The target is the Activator of Hsp90 ATPase 1 family protein from Galbibacter.

Target sequence: MSDNSVRLHRILTTSVEKVFRAFSDNDAYSSWISPYGHICTIDSREFKEKGSYKMAFKNFTTGNGHSFGGEFLEITKNKSITYTDRFDDPNLPGEILTTVEFKEVMCGMELTIHQTNIPEAIPAELCYLGWQECLDKLKRLVEPEITDM

Starting binder sequence: MIEELEELIKIAEKYDFEEALKALEKLIEAFKKAPESPNKEEIIEALEYARNAVEFYLEDQLPPETRAGKLAARSYSEDVKLLAKFAIKLAKQ

Co-folded model of the target and the binder:
Amino acid sequence: MSDNSVRLHRILTTSVEKVFRAFSDNDAYSSWISPYGHICTIDSREFKEKGSYKMAFKNFTTGNGHSFGGEFLEITKNKSITYTDRFDDPNLPGEILTTVEFKEVMCGMELTIHQTNIPEAIPAELCYLGWQECLDKLKRLVEPEITDM
Amino acid sequence: MIEELEELIKIAEKYDFEEALKALEKLIEAFKKAPESPNKEEIIEALEYARNAVEFYLEDQLPPETRAGKLAARSYSEDVKLLAKFAIKLAKQ
């Protein structure tokens, strides 16, 4: 596997706890983790250390997609998540490693994502694009302070 | 120093991250030398987070003409502008 990698950073004007819950709650996670124009389905996702997951993204326009799965290596509540990811497609070989870090800052929270061992068939620029679209959806989920009336 | 913070916002809007880094370094140093005030440390912290965002962008070296490069520039520009506006708000208190 190549050392193909991406690193992303965002400031979100909300609490660390709310952003972390967007990763830990499967319903929330599936609503934001796919790029624009893709449907995310979760077959299983056990959010705990040594828990496993199986998920898929489906392009809504074409109907084509990719399934993948992995394992949670480390979870420190409201601080960090480290997990693996492997595509079912043999043309996308290797095990991707993703580290997510959460830090409280004065105006909200700082989110950092570092993903390594990305298959060479996926240019880093496309991986950045996918993450940027996901993070835009995350922002819309967590920053509004919507109340029940 | 509110005028300098407003200029930083304009620099970020132009996606001139090299100039933004220089402006941030000058602003952080200026606030560190300023007389004590209730929000001084918070303003410095916000500016340091904005500098981190600019450093992430410059380190990534994404080609700016690509869709990914344009979205990255927009995202980091939004972070800088957010933190600069927060600093302005604190400076006016």

All structures and binding outcomes here are computer predictions, not measurements.

Round 1 tests E42->Y + A72->N on the starting binder, our first reference. The predicted verdict is neutral. In the binder's third helix, tyrosine 42 rests against target M106, as the glutamate did. In the fourth helix, A72 only grazes target Q132, whereas the longer, polar asparagine hydrogen-bonds to it. Other contacts appear too, including a salt bridge from binder E78 to target R10, yet they bring no net benefit. Neither edit is kept.

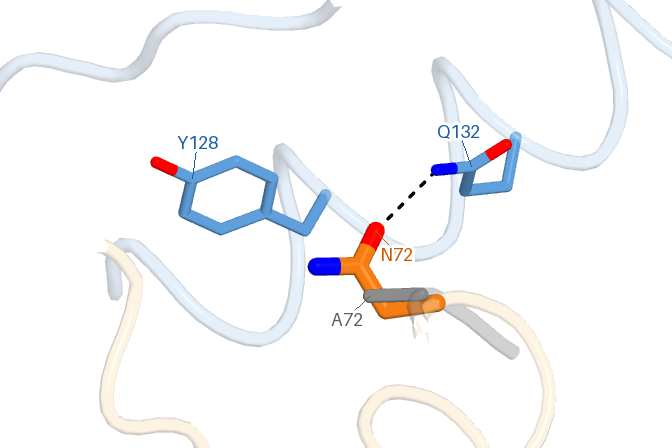
A72->N near target Y128 and Q132, with the old side chain in gray, the new one in orange and target residues in blue. Only one of the repeated predictions is pictured each time, with dashes for its possible hydrogen bonds; the text goes by what most predictions agree on, which may be fewer bonds.

Round 2 makes R67->K + F86->H, with no real difference to predicted complex formation. Both sit in the binder's fourth helix. Lysine 67 still lies against target L129 but lacks the arginine's salt bridge to target E133. Histidine 86 keeps the phenylalanine's contact with target M106 and loses target C107, which binder L82 now touches. The lost contacts seem either dispensable or compensated, and the reference stands.

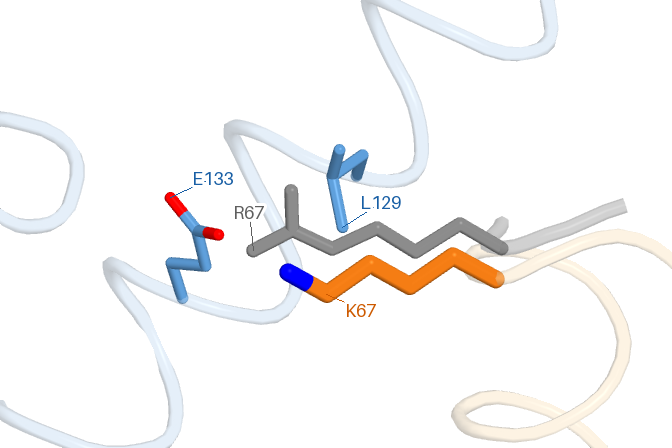
R67->K beside target L129 and E133.

When it comes to F56->I + D60->N in round 3, predicted binding gets better. Both are in the third helix. Isoleucine 56 covers target R7 and H9, as the phenylalanine did. Asparagine 60 retains the aspartate's hydrogen bond and packing with target Y128 and adds a hydrogen bond to the backbone of target R7. An amide can donate a hydrogen to a backbone carbonyl, which a charged carboxylate cannot do. That is a plausible source of the gain, though the pairing prevents us from crediting either edit alone. Both enter the reference.

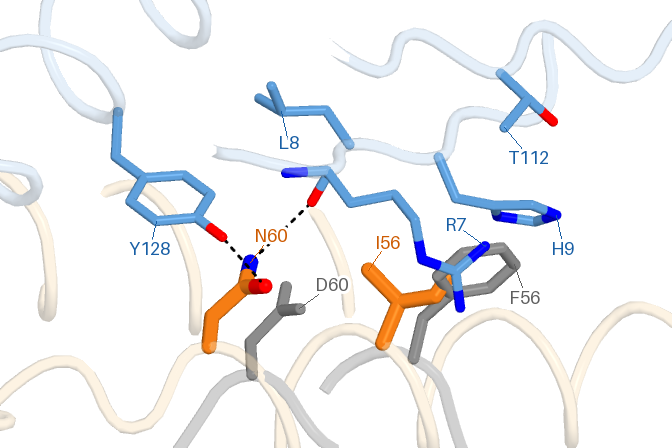
F56->I + D60->N with target R7, L8, H9, T112 and Y128.

For the L62->I variant of round 4, the interface is predicted to bind far worse. Position 62 lies in the loop between the binder's third and fourth helices, and both isomers touch target E125 and Y128. Elsewhere, binder Y76 stops packing against target H9 and gains a hydrogen bond to target Y128, which binder A72 also now touches. These shifts do not clearly explain so large a loss. Isoleucine branches closer to the backbone than leucine does, which may strain the loop. L62 stays.

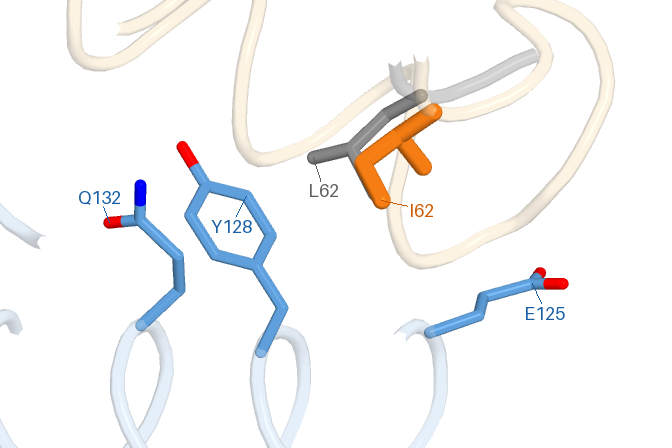
L62->I near target E125, Y128 and Q132.

The bottom line on A68->G, in round 5, is much poorer predicted binding. Near the start of the fourth helix, the alanine's methyl group nestles against target E125 and L129. Glycine has no such group and only brushes L129. It also makes a helix more flexible, so the edit probably costs both a close fit and local stability. The reference keeps its alanine.

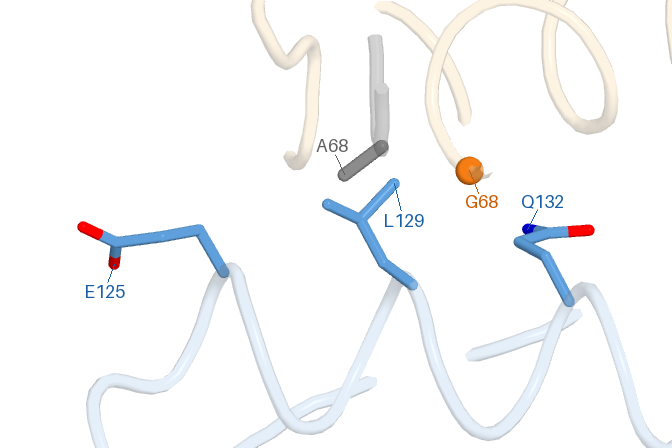
A68->G facing target E125, L129 and Q132.

Round 6 tests Y49->Q + Y76->F, and the computed verdict is a loss. In the third helix, Y49 spreads across target K103, V105 and E110, while glutamine reaches only V105. In the fourth, phenylalanine 76 still leans on target H9 but has no hydroxyl to bond with that residue's backbone. Binder N60 also loses its hold on target Y128, although new hydrogen bonds form elsewhere with target H9 and R10. Either the broad ring at 49 or the hydroxyl at 76 could be what is missed. Both tyrosines remain.

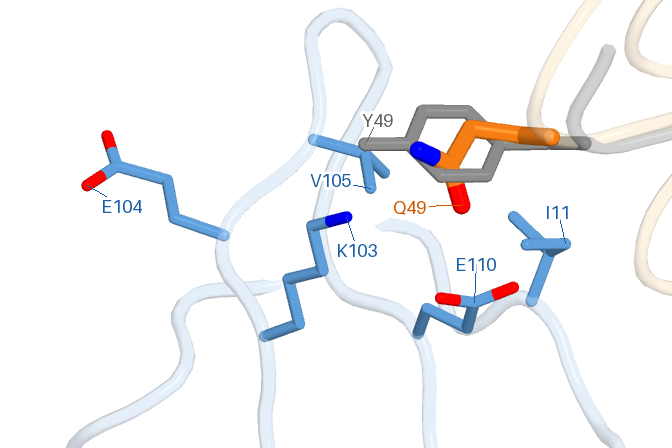
Y49->Q with target I11, K103, E104, V105 and E110.

Round 7 brings E45->M + L82->R, and the consequence for predicted complex formation is a large loss. In the reference, E45 in the third helix hardly reaches target M106, while L82 in the fourth sits against target I11 and T13. The variant cannot be placed reliably on the target, so there are no new contacts to read. Putting a long, charged arginine against the nonpolar I11 is a reasonable suspect, but the methionine cannot be cleared. Both edits are dropped.

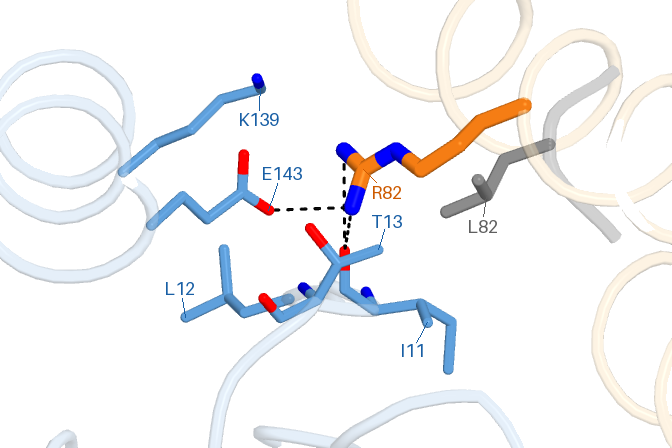
L82->R near target I11, L12, T13, K139 and E143.

With L62->K + D79->E in round 8, predicted binding stays about where it was. Lysine in the binder's loop gives up the leucine's contacts with target E125 and Y128, and binder N60 loses its hydrogen bond to that tyrosine. In the fourth helix, glutamate 79 preserves the aspartate's hydrogen bond to the target I11 backbone. Its extra reach adds a hydrogen bond to target H9 and a salt bridge to target R10. Gains at one site may offset losses at the other, or both may be small. The reference is unchanged.

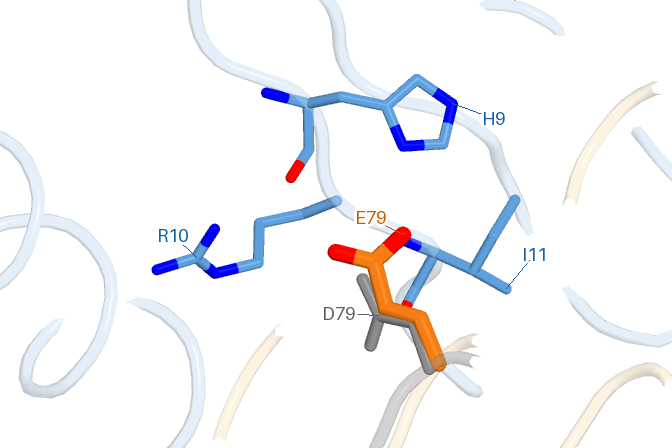
D79->E alongside target H9, R10 and I11.

The E59->Y variant of round 9 is expected to bind far worse. From the third helix, E59 forms a salt bridge with target R7. The uncharged tyrosine cannot replace that pairing and makes only glancing contact with target M1. Because this is a single edit, it is good evidence that a negative charge facing R7 matters, although the ring's bulk could also contribute. E59 is retained.

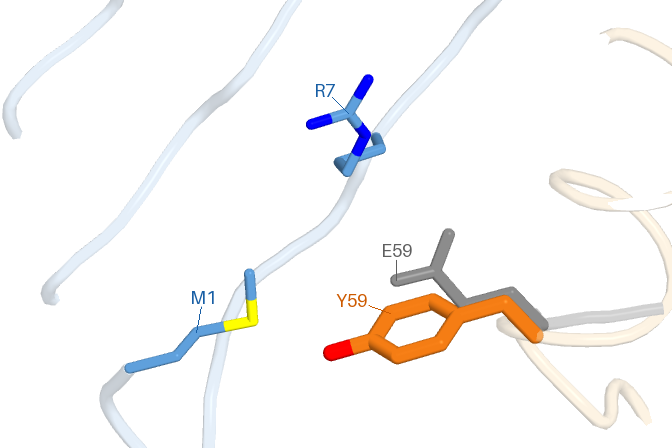
E59->Y with target M1 and R7.

In round 10, L62->I + L71->R comes down to much poorer predicted binding. Isoleucine 62 again keeps the loop's contacts with target E125 and Y128. In the fourth helix, L71 lies against target Q132 and E133, whereas arginine touches target Y36, L129 and Q132 and hydrogen-bonds to Y36. Since L62->I was very costly alone, we learn only that the arginine fails to rescue it. Neither edit is carried forward.

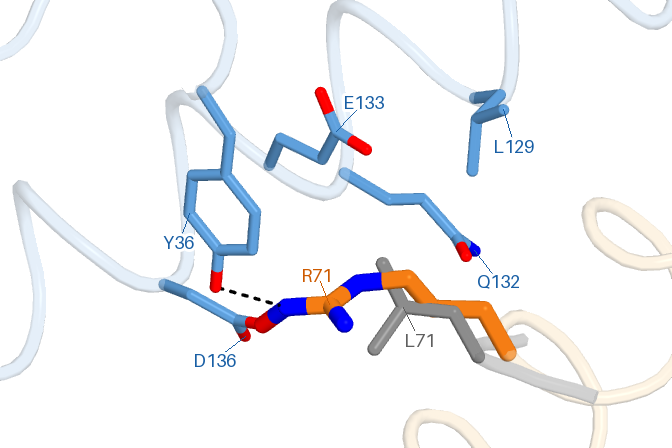
L71->R among target Y36, L129, Q132, E133 and D136.

Round 11 tests Y15->H. The predicted verdict is a gain. Position 15 lies in a binder loop, and neither tyrosine nor histidine makes lasting contact with the target, so the contacts do not explain the result. An indirect effect on the binder's own fold is possible. H15 joins the reference.

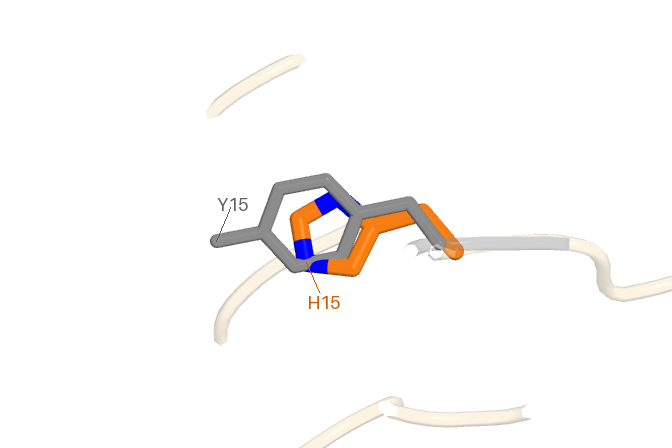
Y15->H, with no target residue near enough to be drawn.

Round 12 introduces E65->D + D79->N, and modelled complex formation improves. Loop position 65 has no persistent target contact with either acid. Asparagine 79 keeps the packing and backbone hydrogen bond with target I11, but gives up the packing and salt bridge that D79 makes with target R10 in the current reference. Binder L71 also slips off target Q132. Charge at 79 therefore appears unnecessary, and a neutral amide may be cheaper to bury. The contacts alone do not account for the gain, which could come from either edit. Both are kept.

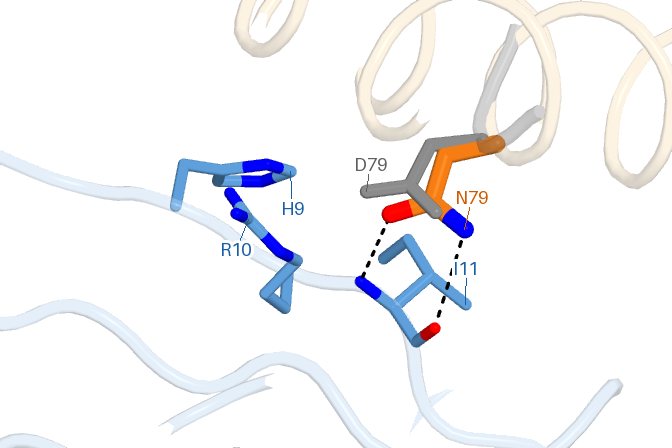
D79->N beside target H9, R10 and I11.

As for R67->Q in round 13, predicted binding holds roughly level. Glutamine maintains the fourth helix's contact with target L129 but loses the salt bridge to target E133, and the backbone of binder A68 no longer bonds to target Q132. Together with round 2, this suggests that the E133 bridge adds little, in contrast to the one between binder E59 and target R7. The reference keeps R67.

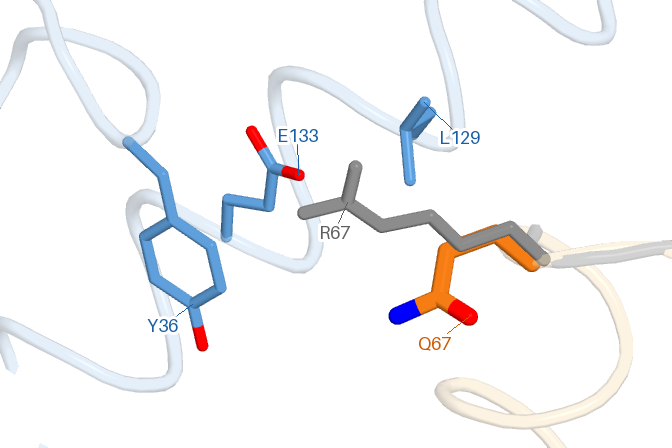
R67->Q near target Y36, L129 and E133.

For A68->H + A72->D in round 14, the modelled interface binds far worse. Both alanines are in the fourth helix. A68 fits against target L129 and hydrogen-bonds through its backbone to target Q132, which A72 just skims. No trustworthy bound arrangement emerges for the variant. The histidine ring may be too large for the space, or the aspartate may bring an unpaired charge into the interface. Both edits are discarded.

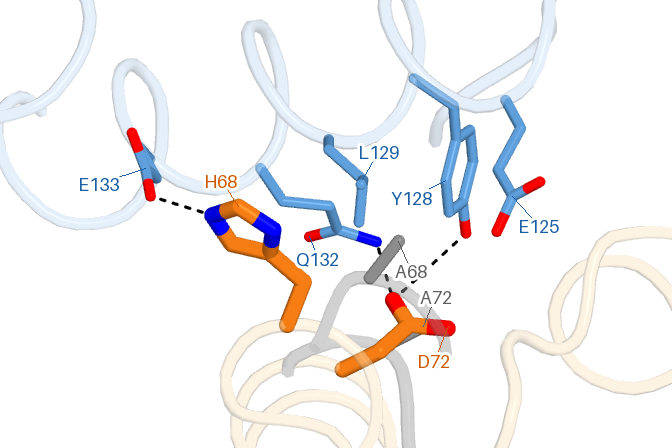
A68->H + A72->D with target E125, Y128, L129, Q132 and E133.

The upshot of L62->V + A68->T, in round 15, is much weaker predicted binding. The shorter valine keeps the loop on target Y128 but loses target E125, and binder T66 stops packing against E125 too. Threonine 68 touches target Y128 as well as L129, but the backbone hydrogen bond to target Q132 disappears. Both new side chains branch next to the backbone, which may suit neither this loop nor the helix after it. Their effects cannot be separated, and neither is kept.

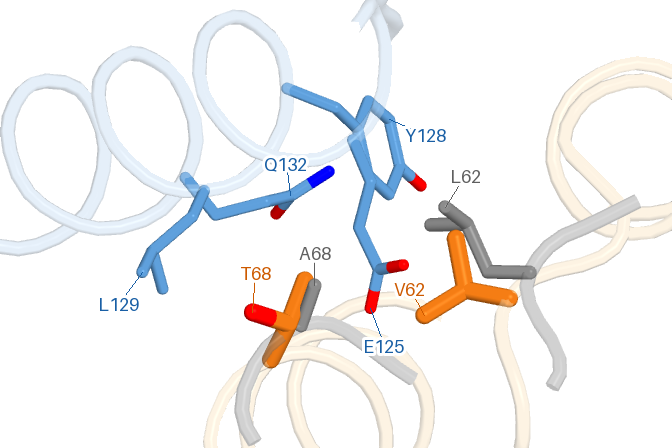
L62->V + A68->T facing target E125, Y128, L129 and Q132.

The best design is the reference set in round 12. It carries Y15->H + F56->I + D60->N + E65->D + D79->N and is predicted to bind far better than the start, with a confidently modelled interface.

Final binder sequence: MIEELEELIKIAEKHDFEEALKALEKLIEAFKKAPESPNKEEIIEALEYARNAVEIYLENQLPPDTRAGKLAARSYSENVKLLAKFAIKLAKQ

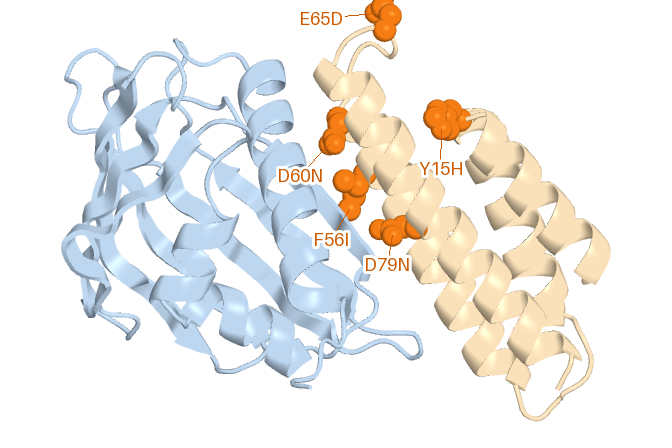
The whole final complex, with the target in pale blue, the binder in pale orange and side chains that differ from the start as orange spheres.

The predictions favor a binder whose third and fourth helices meet the target's strands with both packing and well-placed polar groups. That means an acid at binder position 59 for target R7, and isoleucine at 56 together with asparagine at 60, which links the R7 backbone to target Y128. Tyrosines are favored at 49, over target K103, V105 and E110, and at 76, bonding to the target H9 backbone. At 79, aspartate, glutamate and asparagine all bond to the target I11 backbone, and the best design uses the neutral one. Binder L82 and F86 supply nonpolar contact with target I11 and M106, respectively.

Against the target's helical residues E125, Y128 and L129, the predictions favor leucine at binder position 62 and alanine at 68, while 67 tolerates lysine or glutamine. Away from the interface they favor histidine at 15. The clearest things to avoid are isoleucine at 62, glycine at 68 and tyrosine in place of the acid at 59. Valine at 62, larger residues at 68, aspartate at 72 and arginine at 82 also look risky, though that evidence comes only from paired edits.